# Side-chain chemistry of a minibinder against a bacterial thioredoxin-like fold protein

The site on this bacterial thioredoxin-like fold domain-containing protein poses a mixed chemical problem. Exposed methionines and a proline lie beside acidic side chains, with threonines and lysines farther along, so a binder has to cover nonpolar surface while accommodating both kinds of charge. The starting design, a 67-residue minibinder, approached it with two helices. All structures and outcomes here were computed, and none was measured.

Target sequence: MSAIKAEVLGTGCKKCQQLEANVKAALTNLDLEGDVFHTTDPMQIAERGVMKTPALVINDQVVTQGKVLSAQEIQPYLKA

Starting binder: SLSDEEKEAILKELYRIYDRYFDRELERYARKGPISPELLRRYYAVKENMIKDIYDDVIDDLDDDDD

Modelled complex:
């Protein structure tokens, strides 16, 4: 039973902060264990195949980019 | 509060700072080895997008602090 690995990719701007908070809220809503990381290095972001920030990566899969998903929108990705 | 000219000057300086930051970061990665044309194109897209996000945050802050 591996912990969820979530990564927020972006500058730490308001959108990135909101997305990070929404991921944490989604984990709490589902009573799941998870680590939430924030990656700001632009080359690492580009290497992940991302072109738009903020982006969300869950278990090494890019699930969105250029959007701030709500906690409810994030929850389905945490159950896979 | 800041005039329109002062706000514009702040935004221009922010662009200059971040533009140089992204160029220097690219130089550091290029010293480690070749960067594929595809990765380079993605890097510039990320740079433009991240600068735009910073701009939007700062514009909002400057407009809110106009009082």
């Amino acid at each position: 039973m591996s912990a969820i690995k979530a990564e927020v990719l972006g500058t730490g701007c308001k959108k990135c902060q909101q997305l990070e908070a929404n991921v944490k809220a989604a984990l709490t809503n589902l009573d799941l264990e998870g680590d939430v990381f924030h990656t700001t290095d632009p080359m690492q972001i580009a290497e992940r195949g991302v072109m738009k920030t903020p982006a969300l990566v869950i278990n090494d899969q890019v699930v969105t980019q250029g959007k701030v998903l709500s906690a409810q929108e994030i929850q389905p990705y945490l159950k896979a | 509060s800041l005039s329109d000219e002062e706000k514009e000057a702040i935004l221009k300086e922010l662009y200059r700072i971040y533009d140089r930051y992204f160029d220097r970061e690219l130089e550091r990665y290029a010293r480690k080895g070749p960067i594929s044309p595809e990765l380079l194109r993605r890097y510039y897209a990320v740079k433009e997008n991240m600068i735009k996000d910073i701009y939007d945050d700062v514009i909002d802050d400057l407009d809110d602090d106009d009082d």

Each variant was made from the running best and compared with it. Mutations always refer to the binder.

## 1. R42I

Introducing R42I into the binder left its predicted affinity for the target unchanged. Arg42, on the second helix, had rested against the target's Ala46, Gly49 and Met51 and donated a hydrogen bond to the Ala46 backbone. Isoleucine covered the same residues without that bond, while binder Tyr43 gained contact with Ala46. Nonpolar coverage therefore appeared sufficient here. The mutation was not kept.

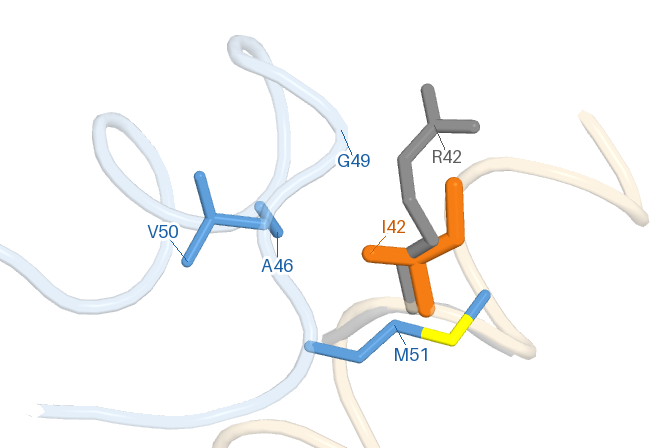
R42I beside target Ala46, Gly49, Val50 and Met51, with the old side chain in gray, the new one in orange and the target's residues in blue. Each close-up shows one of several predicted models, with close polar atoms joined by dashes; a bond that most other predictions lack is treated as absent in the text.

## 2. L39K

What L39K did was reduce predicted binding. Leu39, on the second helix, had nestled against target Met43, Ala46 and Glu47. Lysine still reached Met43 and Glu47, forming a salt bridge with the latter, but lost Ala46. An exposed salt bridge competes with water, and this one probably could not repay the loss of leucine's branched, nonpolar surface. Leu39 stayed.

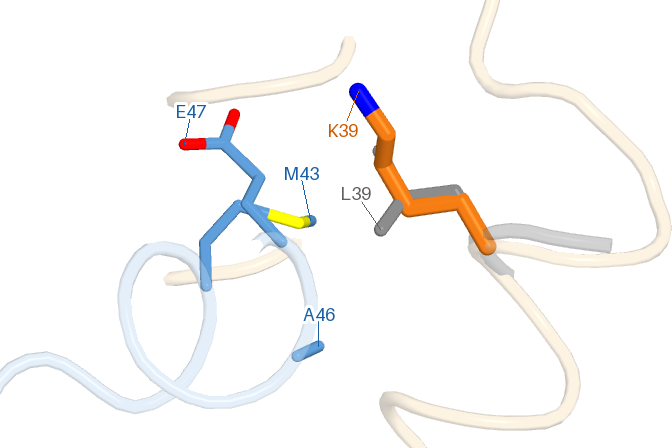
L39K with target Met43, Ala46 and Glu47.

## 3. V46I

For V46I, the predicted call was no effect on binding. Binder Val46 sat in the middle of the nonpolar patch, among target Pro42, Ile45, Ala46 and Met51. Isoleucine preserved those contacts and extended to Val50. There was apparently room for another carbon but little reward for it, and valine was retained.

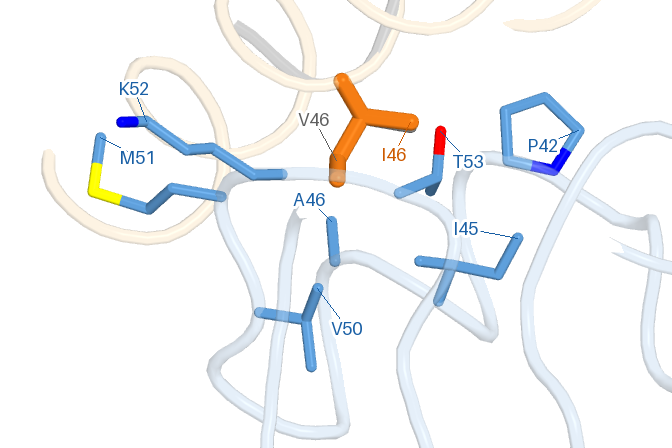
V46I among target Pro42, Ile45, Ala46, Val50, Met51, Lys52 and Thr53.

## 4. N49L and I54V

Judged against the running best, the N49L and I54V variant had a modelled hold that was neither firmer nor looser. Binder Asn49 had touched target Lys52 and hydrogen-bonded to both the backbone and side chain of Thr53. Leucine gave up those bonds and lay against Met51 and Lys52. Farther along the second helix, Val54 met target Thr11 as isoleucine had.

Elsewhere, binder Arg42 lost its backbone hydrogen bond, both Arg42 and Ala45 left target Met51, and binder Tyr21 settled against Pro42. New nonpolar contacts may have balanced the losses. Neither mutation was adopted.

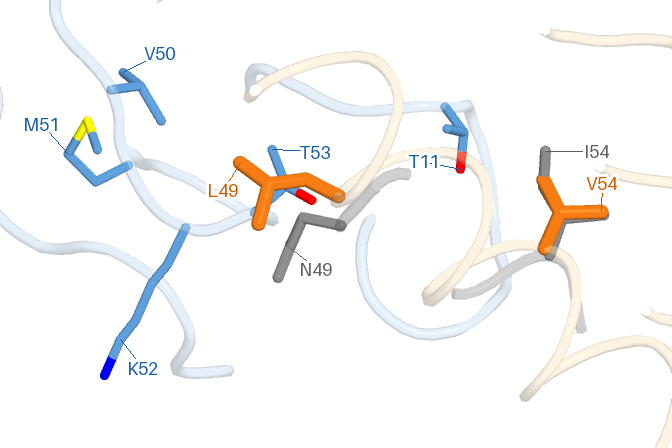
N49L and I54V with target Thr11, Val50, Met51, Lys52 and Thr53.

## 5. F22Y

With F22Y, the predicted association with the target seemed to hold. Phe22, on the first helix, had leaned on target Pro42, and tyrosine did the same, although binder Met50 slipped away from Thr53. Aromatic rings suit the surface of proline, and the added hydroxyl found no bonding partner on the target. Phe22 remained.

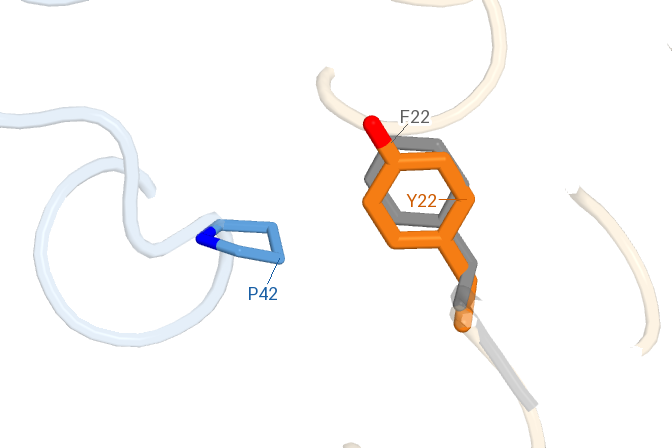
F22Y beside target Pro42.

## 6. Y21L and D57I

Applied to the running best, Y21L with D57I disfavored binding in the prediction. Tyr21, on the first helix, had only grazed target Pro42, and leucine made no lasting contact. Asp57, on the second, had lain against target Cys13 and Lys14 and accepted a hydrogen bond from the Lys14 backbone. Isoleucine kept only Cys13. Binder Met50 also lost Ile45 and Thr53, and Ile54 lost Thr11.

A carboxylate suits an exposed backbone amide, which a hydrocarbon cannot satisfy. That made D57I the likelier cause, though it was not tested alone. Both mutations were discarded.

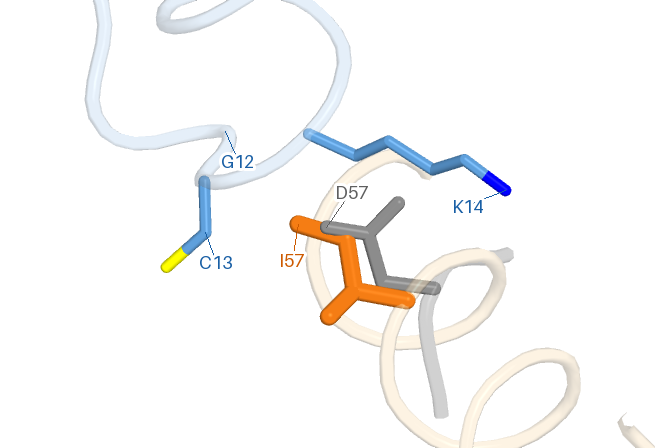
D57I with target Gly12, Cys13 and Lys14.

## 7. R42L and A45Y

Introducing R42L and A45Y together left the computed affinity about where it was. Leu42 retained contact with target Ala46 and Met51 but gave up arginine's backbone hydrogen bond and its reach to Gly49. Tyr45 touched Met51, as the much smaller alanine had. Binder Val46 lost Met51 and Met50 lost Thr53, while Tyr29 gained Glu47. The larger ring seemed mainly to redistribute contact around target Met51, and the pair was set aside.

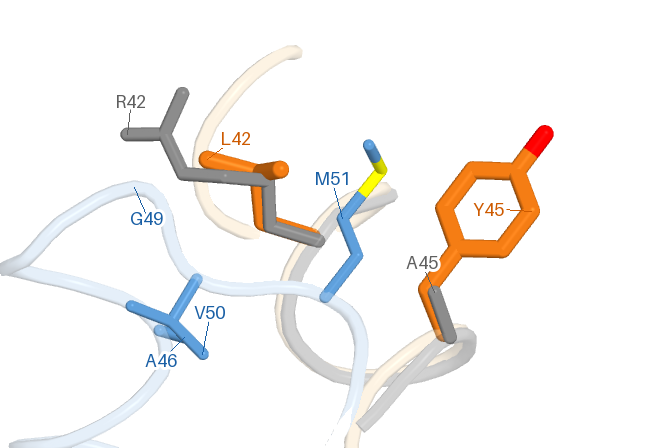
R42L and A45Y with target Ala46, Gly49, Val50 and Met51.

## 8. A9E

What A9E did, in essence, was leave predicted binding as it was. Position 9 lay on the first helix, away from the interface, and neither alanine nor glutamate made steady contact with the target. The extra charge presumably faced solvent. It was not carried forward.

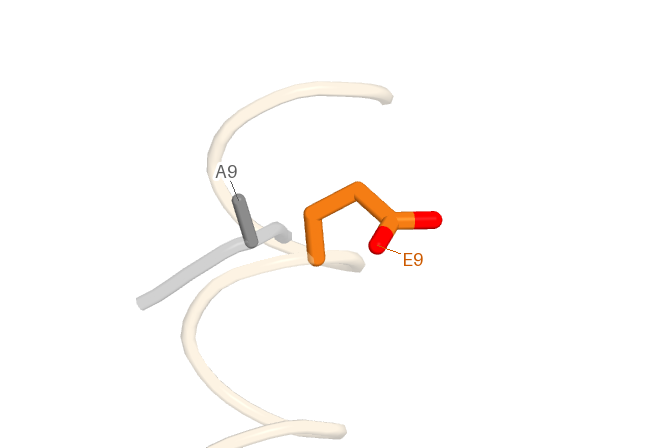
A9E, with no target residue close enough to be drawn.

## 9. Y43V

The prediction for Y43V was that it did nothing appreciable to binding. Binder Tyr43 had spanned target Pro42 and Met43, whereas valine reached only Met43. The first helix picked up contacts, with Tyr21 meeting Pro42, Leu26 meeting Met43 and Tyr29 meeting Glu47. Meanwhile, binder Leu39 lost Met43, and Met50 lost Ile45 and Thr53. Neighbors may thus have compensated for the missing ring. The starting design remained the running best.

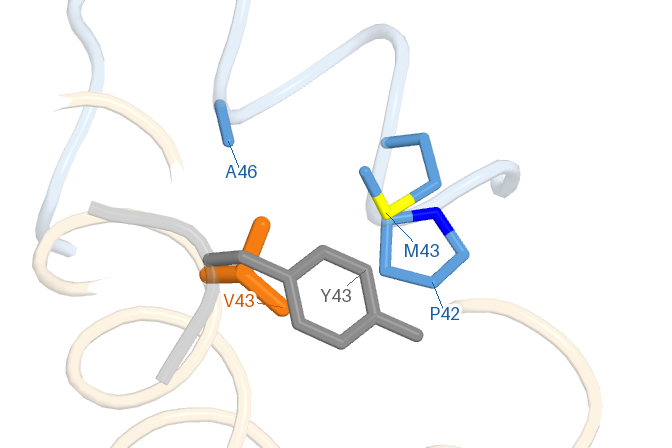
Y43V with target Pro42, Met43 and Ala46.

## 10. Y43F and N49S

Against the running best, the variant with Y43F and N49S had a firmer predicted hold on the target. Phe43 covered target Pro42 and Met43 just as tyrosine had. Ser49 reproduced asparagine's contact with Lys52 and its hydrogen bonds to the Thr53 backbone and side chain.

The unchanged contacts did not explain the gain. Serine may form those bonds with less flexibility to surrender, or phenylalanine may better suit nonpolar surroundings, but this variant could not separate the two. It became the running best, carrying both mutations forward.

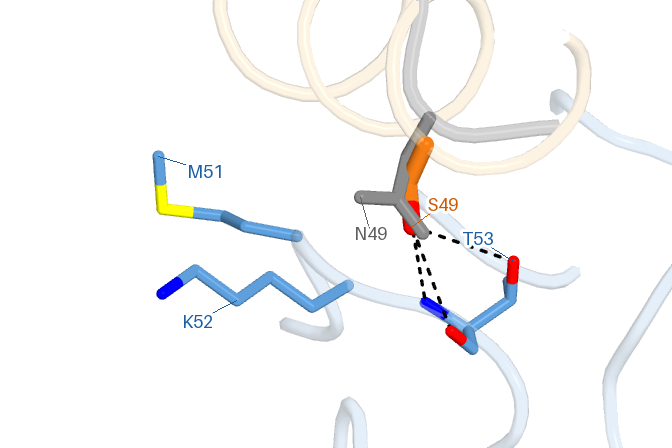
N49S with target Met51, Lys52 and Thr53.

## 11. D65A

With D65A, the modelled association seemed to stay level. Asp65 belonged to the acidic end of the second helix and had no steady partner on the target, nor did alanine find one. This charge appeared dispensable, but removing it offered no advantage, so it stayed.

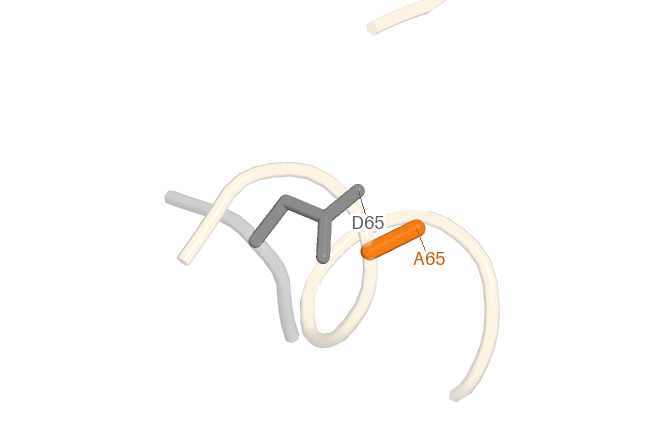
D65A, with the old binder laid onto the new pose and no target residue near enough to be drawn.

## 12. L39E and D61Y

Applied together, L39E and D61Y strongly disfavored predicted binding. Glu39 lost leucine's contacts with target Met43, Ala46 and Glu47 and placed a negative charge near Glu47. At the opposite end of the interface, Tyr61 abandoned aspartate's salt bridge to target Lys14 and found no stable replacement. Binder Arg42 also lost Met51.

Either mutation could have contributed. The earlier L39K result supported the inference that position 39 was poorly suited to charge, here probably compounded by repulsion. Neither was kept.

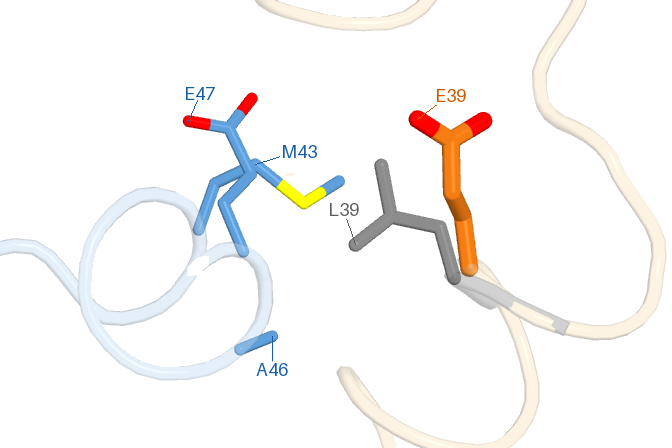
L39E with target Met43, Ala46 and Glu47.

## 13. D64A

Introducing D64A made no real difference to the expected affinity. Like its neighbor Asp65, binder Asp64 lay beyond the stretch of helix that engaged the target, and alanine was equally uninvolved. The running best was unchanged.

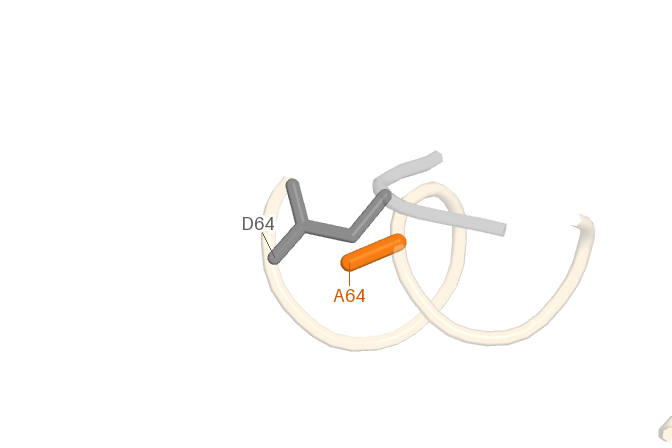
D64A, with no target residue within drawing range.

## 14. E25I

What E25I did was boost predicted binding. Glu25, on the first helix, had touched target Pro42 while holding its carboxylate close to the similarly charged Asp41. Isoleucine preserved the proline contact and removed the opposing negative charge. The gain plausibly came from relieving that repulsion and giving Pro42 a fully nonpolar partner. This variant became the running best.

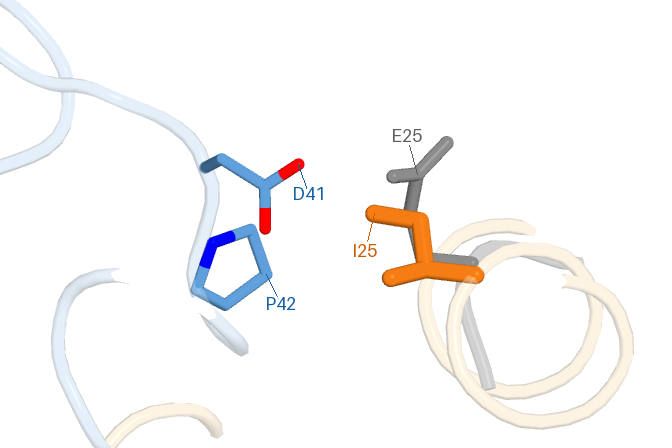
E25I beside target Asp41 and Pro42.

## 15. F43Y and D60A

For F43Y with D60A, the computed call was no change in binding. Restoring tyrosine at binder position 43 preserved the contacts with target Pro42 and Met43. Asp60 had formed a salt bridge with target Lys14, which alanine only brushed. That bridge may have been expendable because binder Asp57 and Asp61 also served Lys14.

Tolerance of tyrosine hinted that Ser49 had supplied the gain in variant 10, though the accompanying D60A left this uncertain. Phe43 and Asp60 were retained.

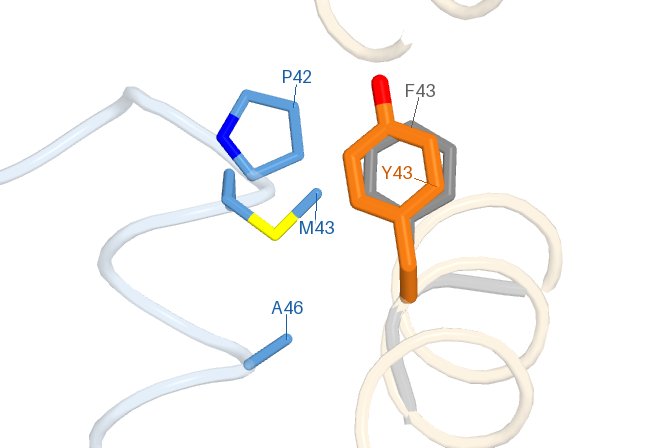
F43Y with target Pro42, Met43 and Ala46.

## 16. G33N

Compared with the running best, the G33N variant's predicted hold was neither tighter nor looser. Position 33 sat in the loop between the binder's helices, where neither residue made steady target contact. Nearby binder Tyr29 shifted its hydrogen bond and side-chain contact from target Asp41 to Glu47, apparently an even exchange between carboxylates. Glycine stayed.

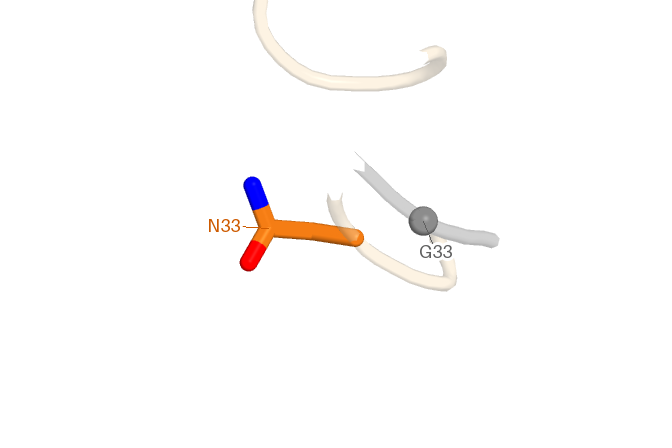
G33N, with no target residue close enough to appear.

## The resulting design

The overall best was variant 14, carrying E25I, Y43F and N49S. Its predicted binding was far better than that of the starting design, and its interface was modelled with confidence.

Final binder: SLSDEEKEAILKELYRIYDRYFDRILERYARKGPISPELLRRFYAVKESMIKDIYDDVIDDLDDDDD

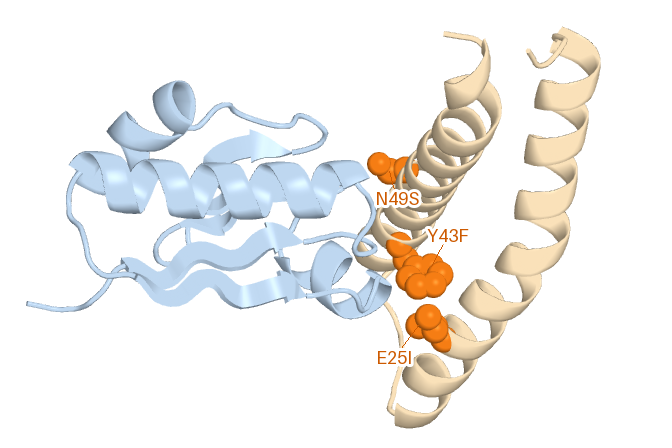
The whole final complex, with the target in pale blue, the binder in pale orange and the side chains that differ from the start as orange spheres.

## What this target wants

The predictions favored nonpolar coverage of target Pro42, Met43, Ile45, Ala46 and Met51, supplied chiefly by binder Phe22, Ile25, Leu39, Phe43, Val46 and Met50. Leucine at 39 and isoleucine at 25 had the clearest support, each outperforming a charged alternative in a single mutation. Positions 22, 42, 43 and 46 tolerated other hydrophobic or aromatic side chains, and extra bulk brought no predicted benefit.

Toward the other end, the favored design used a small hydrogen-bonding serine at 49 against target Thr53, although leucine was tolerated in a paired variant. Binder Asp53 and Asp56 paired with target Lys15, Asp57 bonded to the Lys14 backbone, and Asp60 and Asp61 met the Lys14 side chain. Asp60 seemed expendable, whereas the variants replacing Asp57 or Asp61 both fared worse, each with a second mutation present.

The predictions argued against acidic side chains facing target Asp41 or Glu47, and against trading the nonpolar contact at binder position 39 for a salt bridge. Mutations away from the interface, at 9, 33, 64 and 65, offered no computed gain.